Researcher: The target is a Spirochaetales protein containing the C-terminal domain of transcription elongation factor GreA/GreB: MVANLHLRDYVRLNMEYNIRTFNSHDIKRIRGFLDLATDSKKGERYKSLVRLKNDLAYADIVLPEEMPGNVVTMNSRIRIDNASSKGTEEITLVFPQEADYNQGKVSLLAPLGAALLGCRQGDTVTYIAPGGEVMVKIMEILYQPEANGDFTA

The starting binder is a nanobody, numbered sequentially along its chain: QVQLVESGGGSVQAGGSLRLSCAASGSTISIYRMGWYRQAPGKQRELVAAIFPDGRTNYADFVKGRFTISRDNAKNTVYLQMNSLKPEDTAVYYCKAQLLILGGGLEVYNYWGQGTQVTVSS

Predicted structure:
């Protein structure tokens, strides 16, 4: 049992160290959230912040105009597929103040949002929801601000 | 200020091997995230491999175990060993040095080499 748990932890760490790409404009805005201290280290917001910190530590950082078009950035609209259900959905990855479930606007600090930033089209990512671990595949990037010349979105 | 010079590119038959070198000057590479990128005509530049100050490495999925990034701090040089080359690997290969400083304000320092051509013929 201990060996199996250690192996699973090791595999998950290696998978989460897959190359993520962030642009410097997004990082500047995200950093404000990363610097926030929290009174509780158990909330969903805190867990998302820890994930983003870890991803940032090992990410490729580029200028907005250098951003590859197949990467999820802030304000990107994407189509995702939940591997455990046969549905697809379109979402836009947004900062927390712009979140709107009815419009498919998912907060960066929600578990799903934190898992998606910097991933490439075709990647499979995981996050923890109340019902357990969820696997999501990034099917298509429908709109990326940087690919459309918007470096300030 | 870091200057990067790539070398080791050239023409090779499919299935062959090449070893790219990226010689750095102006600063030690030991504190930098070093990476190899490539750009084929008409395509966007894409990350191939990265090596971090702590020695960890990451590879793009298309590498599939064929390439190895390594670092020699004594020579201030980063390498990309490319084996089992395919025509699809034809591109200009670039070296990048990145330093991220999170104290105070966010500071990102990116330095690029001029690139070296790799051509793989079928």
């Amino acid at each position: 049992m201990v060996a199996n748990l250690h192996l699973r932890d090791y595999v998950r760490l290696n998978m989460e160290y897959n190359i993520r790409t962030f642009n410097s404009h997004d990082i500047k805005r995200i950093r404000g959230f990363l610097d926030l201290a929290t009174d509780s280290k158990k909330g969903e917001r805190y867990k998302s912040l820890v994930r983003l910190k870890n991803d940032l530590a090992y990410a490729d950082i580029v200028l907005p105009e250098e951003m590859p078009g197949n990467v999820v950035t802030m304000n990107s609209r994407i189509r995702i597929d939940n591997a455990s259900s046969k549905g697809t959905e379109e979402i836009t990855l947004v900062f927390p103040q712009e979140a709107d479930y009815n419009q498919g606007k998912v907060s960066l600090l929600a578990p799903l949002g934190a898992a998606l930033l910097g991933c490439r089209q075709g990647d499979t990512v995981t996050y923890i929801a109340p019902g357990g671990e969820v696997m999501v595949k990034i099917m298509e990037i429908l709109y990326q601000p940087e690919a459309n010349g918007d470096f300030t979105a | 200020q870091v200057q990067l010079v790539e070398s080791g590119g050239g023409s090779v038959q499919a299935g062959g091997s090449l070893r790219l070198s990226c010689a750095a000057s102006g600063s030690t590479i030991s504190i930098y995230r070093m990476g190899w990128y490539r750009q084929a005509p008409g395509k966007q530049r894409e990350l191939v491999a990265a090596i971090f100050p702590d020695g960890r490495t990451n590879y793009a999925d298309f590498v599939k175990g064929r390439f190895t990034i390594s670092r020699d701090n004594a020579k201030n040089t980063v390498y990309l060993q490319m084996n089992s080359l395919k025509p699809e690997d034809t591109a200009v290969y670039y070296c990048k040095a990145q330093l991220l400083i999170l104290g105070g304000g966010l500071e990102v320092y990116n330095y690029w080499g001029q690139g070296t051509q790799v051509t793989v013929s079928s």

How does it sit?

Modeller: Every structure and outcome here is a prediction, with no binding measurements behind it. The binder's Arg33, Tyr37, Lys96, Gln98 and Asn110 converge on target residues 59 to 61, around the strand residue Asp60. CDR2 lies against the target's Ile19 and Tyr58, while CDR3 reaches helices carrying Ile27, Lys28, Arg31 and Leu56.

Researcher: Start with R33K. Arg33, in CDR1, forms a salt bridge with target Asp60 and a hydrogen bond to the Ala59 backbone. What does the mutation do?

Modeller: It impairs predicted binding, and no reliable pose emerges. Lysine keeps the charge, but probably cannot replace arginine's broad guanidinium group, which donates hydrogen bonds in several directions.

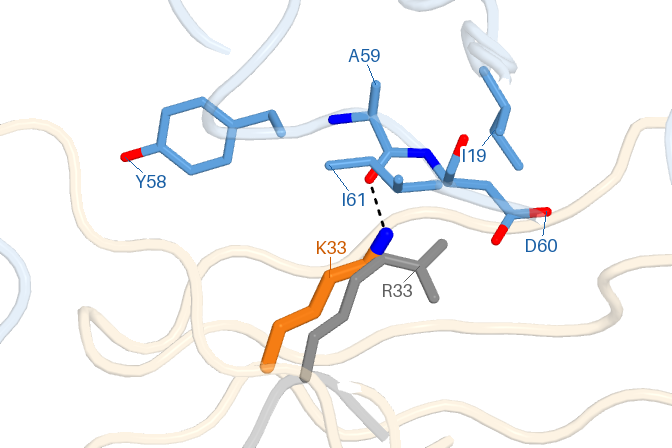
R33K near target Ala59 and Asp60, with the old side chain gray, the new one orange and target residues blue. The close-ups each come from a single predicted structure, whose polar contacts are dashed; the text goes by what most predictions agree on, which may be fewer bonds.

Researcher: Leu100, in CDR3, rests against target Leu56. Is L100W an improvement or a regression?

Modeller: A predicted regression, with no trustworthy placement of the binder. The indole may be too large for the space beside that helix.

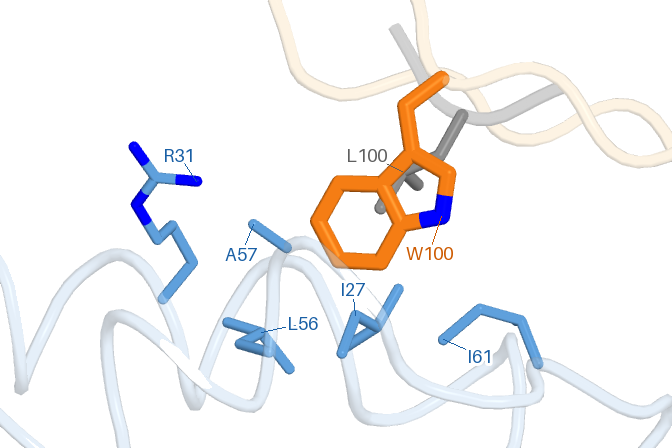
L100W with target Leu56 and Ile61.

Researcher: Leu106, also in CDR3, touches target Ile27 and Lys28. What change does L106I bring?

Modeller: None, as modelled. Isoleucine keeps both contacts and reaches Arg31, which also bonds to the backbone of binder Gly103. Binder Gln44 loses a hydrogen bond to target Gly69. These similar side chains seem interchangeable here.

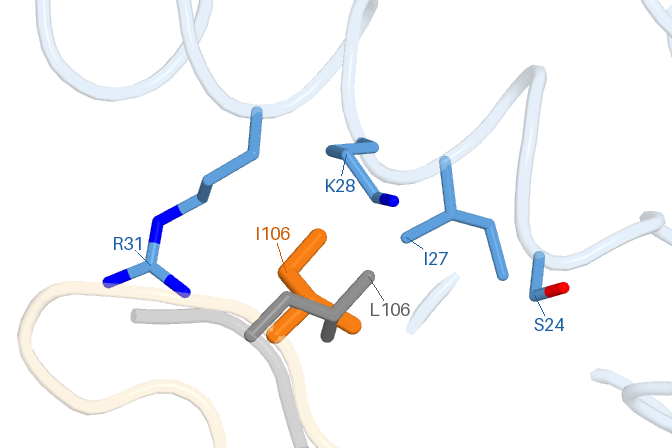
L106I with target Ile27, Lys28 and Arg31.

Researcher: Asp54, in CDR2, hydrogen-bonds to target Tyr58. What does D54E do?

Modeller: It leaves predicted binding unchanged. The longer glutamate only grazes Tyr58, and binder Gln44 lets go of target Pro68 and Gly69. That hydrogen bond from position 54 looks dispensable, at least with an acid retained.

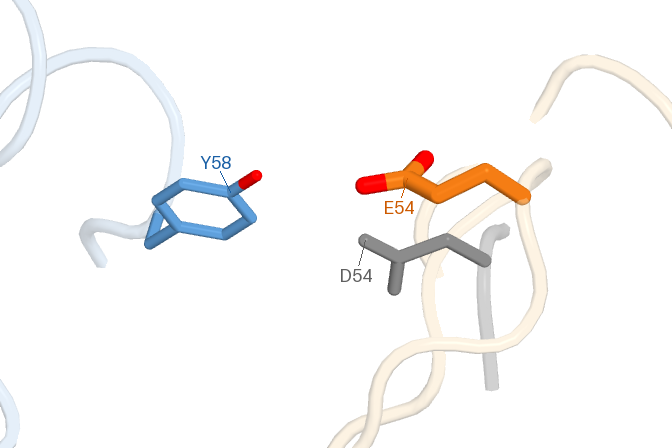
D54E beside target Tyr58.

Researcher: L106D puts a charge where leucine meets target Ile27 and Lys28. Better or worse?

Modeller: Neither; it is predicted to perform on par. Aspartate exchanges that packing for a salt bridge with target Arg31, while binder Arg33 and Leu102 each lose a hydrogen bond. Gains and losses may cancel.

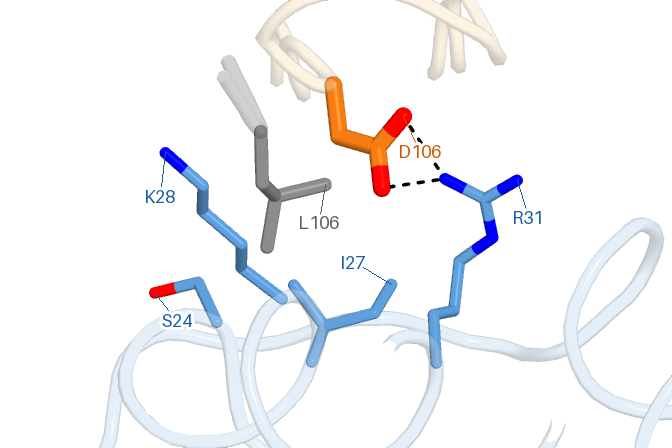
L106D with target Ile27, Lys28 and Arg31.

Researcher: Gly105, in CDR3, just brushes target Arg31. What is the consequence of G105A?

Modeller: None is predicted. Alanine makes no lasting contact, so its methyl group probably has little to engage.

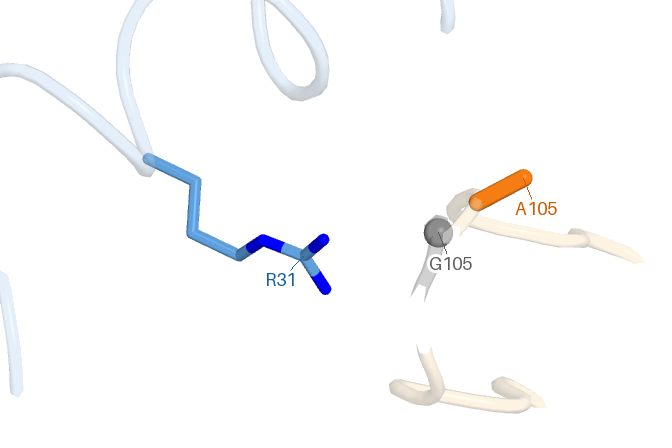
G105A near target Arg31.

Researcher: Now D54S, K96R, G105D and L106D together. Asp54 bonds to target Tyr58, Lys96 to Asp60 and the Ile61 backbone, and Gly105 and Leu106 border the helix bearing Arg31. What happens?

Modeller: Predicted binding is impaired, and the pose is uncertain. Arginine might fit poorly in Lys96's place, but four simultaneous mutations leave the cause open. The parent sequence is still the starting design.

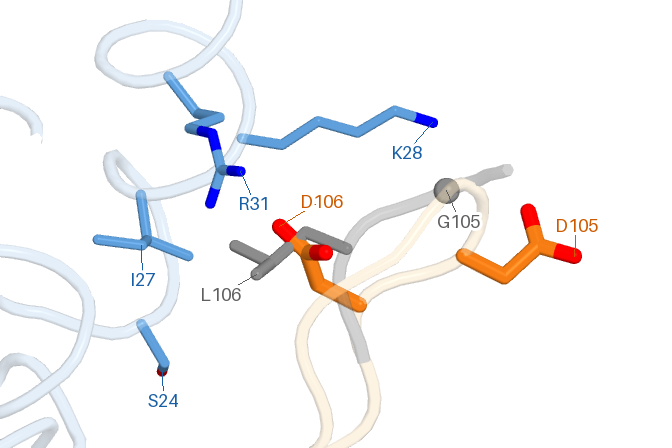
L106D and G105D with target Ile27, Lys28 and Arg31.

Researcher: Tyr59, in CDR2, has only marginal contact with target Ile19. Is Y59N a step forward or back?

Modeller: A predicted improvement, so it becomes the parent sequence. Asparagine merely skims target Glu16, and the contacts do not explain the gain.

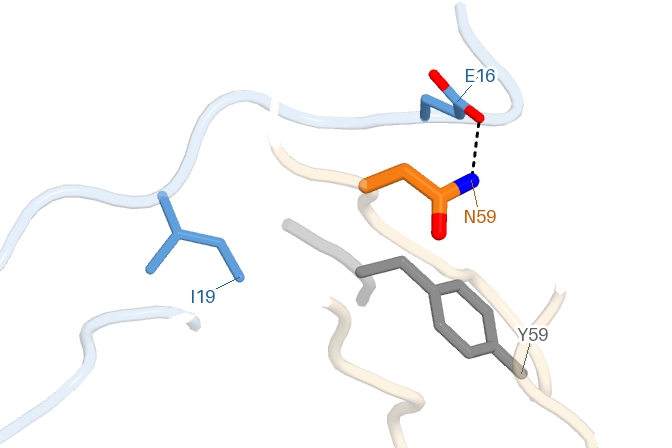
Y59N with target Glu16 and Ile19.

Researcher: Gln98, in CDR3, now bonds to the backbone of target Ala59 and Ile61 and lies against Ile61. Your verdict on Q98F?

Modeller: A steep predicted decline, with no dependable pose. Phenylalanine cannot make those hydrogen bonds, and likely covers backbone groups that need polar partners.

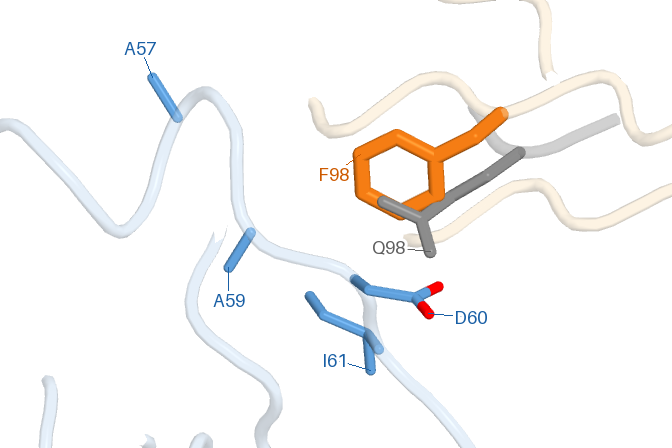
Q98F with target Ala59, Asp60 and Ile61.

Researcher: Ala50, in CDR2, scarcely reaches target Ile19. What does A50F do?

Modeller: It impairs modelled binding and leaves the placement unresolved. A light contact need not mean spare room, and the ring may crowd its neighbours.

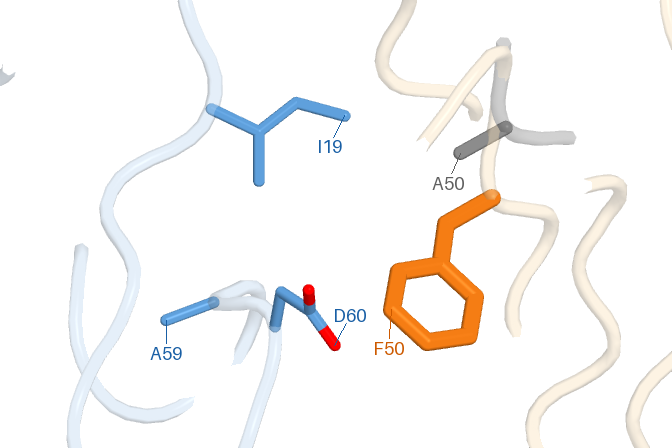
A50F with target Ile19, Ala59 and Asp60.

Researcher: In this parent sequence, Asp54 only grazes target Tyr58. Improvement or regression for D54I?

Modeller: A predicted regression, without a credible pose. Since glutamate is tolerated, the trouble may be losing the acid or putting a branched, greasy group in this loop.

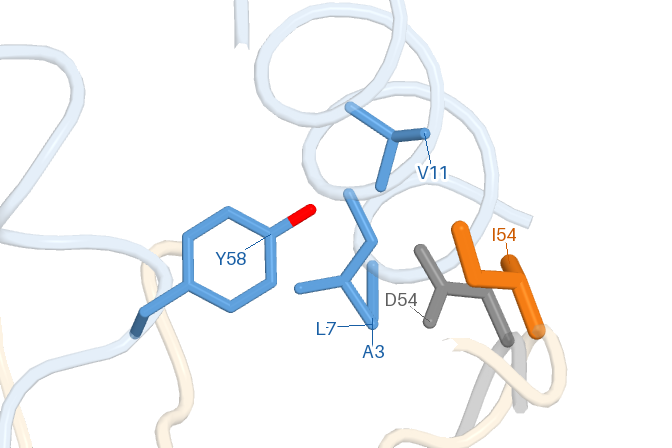
D54I with target Leu7, Val11 and Tyr58.

Researcher: Arg33 currently lies against target Asp60. How would you sum up R33I?

Modeller: A large predicted decline, and no settled pose. Isoleucine offers the acid neither charge nor hydrogen bonds. With lysine also faring poorly, the position appears to need arginine's reach and shape.

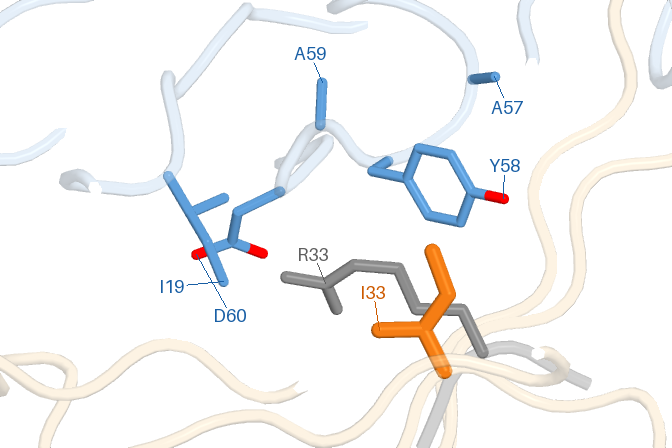
R33I with target Ala59 and Asp60.

Researcher: Asn58, in CDR2, sits against target Ile19. What does N58Y do?

Modeller: It enhances predicted binding and joins the parent sequence. The tyrosine contacts both Asn18 and Ile19, plausibly covering more of that loop with its ring. Binder Asp54 regains its hydrogen bond to the target's Tyr58, and binder Asn59 forms one with target Asn14.

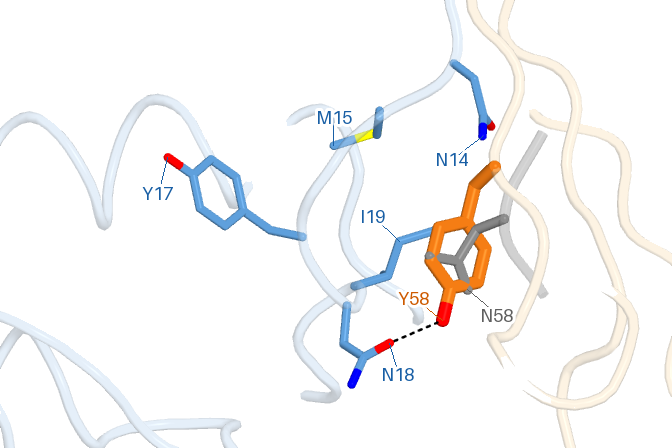
N58Y with target Asn18 and Ile19.

Researcher: Gly105 now has no persistent target contact. Is G105D alone better or worse?

Modeller: Neither; the prediction is on par. Aspartate only brushes target Arg31, and binder Asn59 loses its bond to Asn14. An opposite charge nearby apparently adds little without a salt bridge.

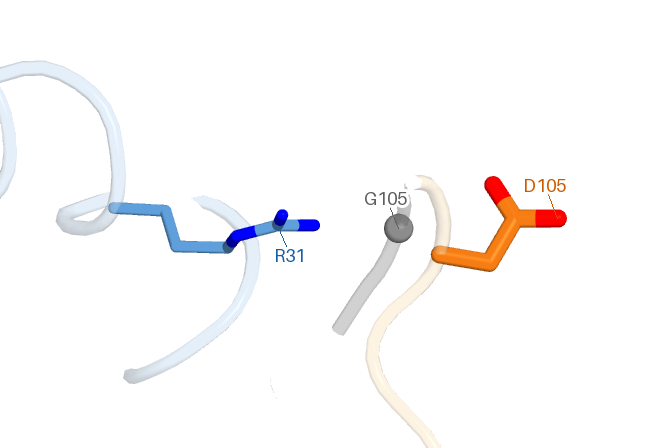
G105D near target Arg31.

Researcher: With Asp54 again bonded to target Tyr58, what is the result of D54Y?

Modeller: Decline, by prediction. Tyrosine finds no stable partner, and the bond from binder Asn59 to Asn14 disappears, although binder Gln44 gains one to target Gly69. As with isoleucine, a bulky neutral residue seems a poor substitute for the acid.

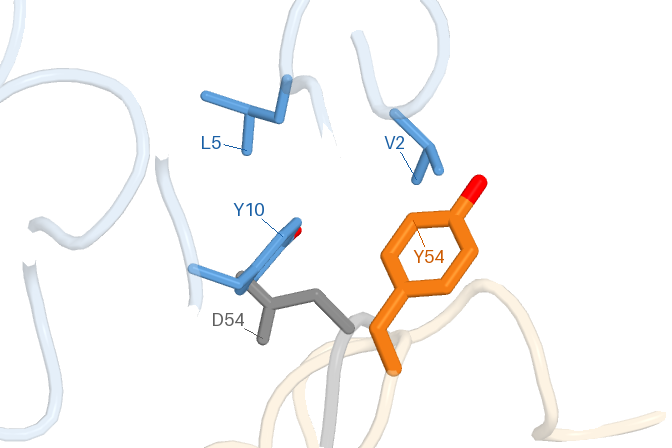
D54Y with target Val2, Leu5 and Tyr10, the old binder laid onto the new pose.

Researcher: Asn110, in CDR3, hydrogen-bonds to the backbone of target Ile61. What does N110R do?

Modeller: It enhances predicted binding and is carried forward. Arginine lies along Ile61 and Leu63 and forms a salt bridge with Glu66, though binder Asn59 loses its bond to Asn14. Its length probably lets it cover nonpolar surface and reach the acid beyond.

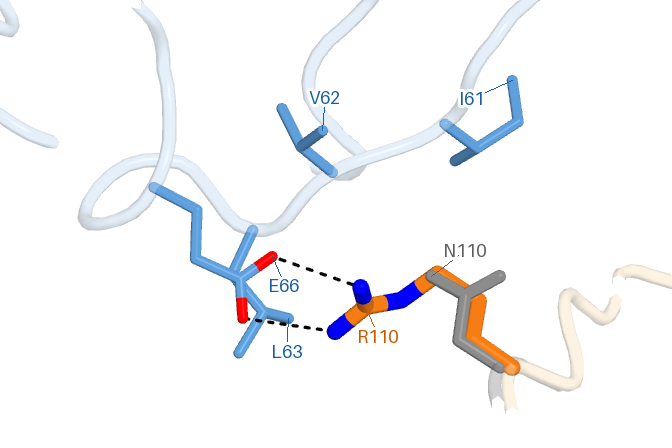
N110R with target Ile61, Leu63 and Glu66.

Researcher: Take R56K, L102W, L106V and V108I together. Arg56 touches target Tyr58, Leu102 grazes Arg31 and Leu56, Leu106 meets Ile27 and Lys28, and Val108 meets Ile61. Improvement or regression?

Modeller: A predicted improvement, and all four enter the parent sequence. Lys56 bonds to target Tyr58 and touches Leu13. Trp102 settles against Arg31 and Leu56, Val106 against Lys28 and Arg31, and Ile108 against Ser24, Ile27 and Ile61. Binder Thr57 gains hydrogen bonds to target Leu13 and Asn14, and binder Gly103 gains one to Arg31. Fuller packing on both flanks may be responsible, but no single mutation can be credited.

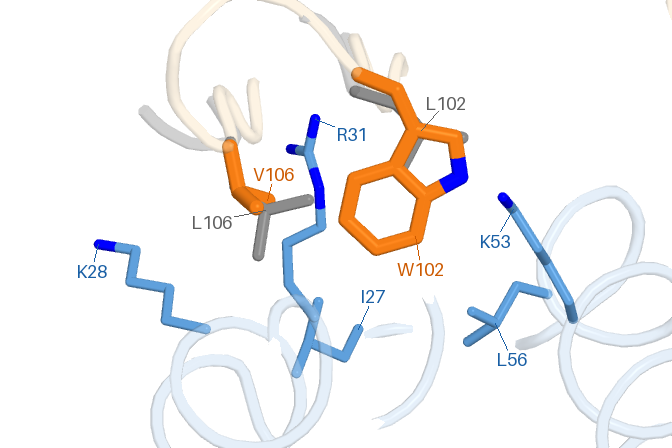
L102W and L106V with target Lys28, Arg31 and Leu56.

Researcher: Next, R33K, D54Q, V106H and I108V. Arg33 bonds to the backbone of target Tyr58 and Ala59 and touches Asp60, while Asp54 bonds to Tyr58. Val106 contacts Lys28 and Arg31, and Ile108 contacts Ser24, Ile27 and Ile61. The consequence?

Modeller: A sharp predicted decline. Lys33 keeps only the Ala59 bond, Gln54 has no steady partner, His106 retains only Lys28, and Val108 only Ile61. Binder Lys56 also loses target Tyr58, and Thr57 its backbone bond to Leu13. R33K is unfavorable alone and probably contributes, but its share is unknown.

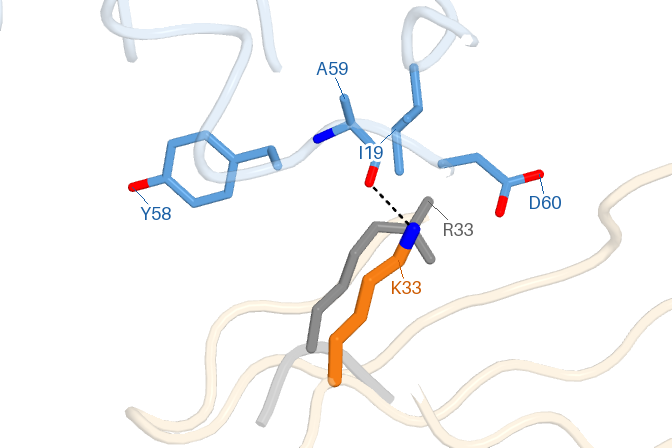
R33K with target Tyr58, Ala59 and Asp60.

Researcher: Which design is best overall?

Modeller: The one carrying R56K, N58Y, Y59N, L102W, L106V, V108I and N110R. It is predicted to bind far better than the start, with a confidently modelled interface: QVQLVESGGGSVQAGGSLRLSCAASGSTISIYRMGWYRQAPGKQRELVAAIFPDGKTYNADFVKGRFTISRDNAKNTVYLQMNSLKPEDTAVYYCKAQLLIWGGGVEIYRYWGQGTQVTVSS

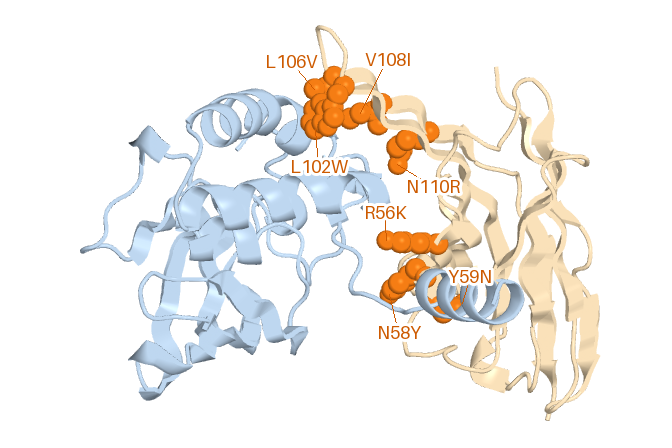
The final complex, target pale blue and binder pale orange, with side chains that differ from the start as orange spheres.

Researcher: So what does this target want from a binder?

Modeller: The predictions favor a polar centre against target residues 58 to 61. Binder Arg33 and Gln98 bond to the backbone, while Tyr37 and Lys96 engage Asp60. Arginine at 110 extends that patch across Leu63 to Glu66.

On the CDR2 flank they favor tyrosine at 58 over target Ile19, an acid at 54, a small residue at 50 and, for unclear reasons, asparagine at 59. On the CDR3 flank they favor leucine at 100, with Trp102, Val106 and Ile108 against the helices, though those three and Lys56 are supported only as a group. Positions 105 and 106 tolerate some variety.

They argue against replacing Arg33, even with lysine, against large rings at 50, 98 and 100, and against bulky neutral side chains at 54.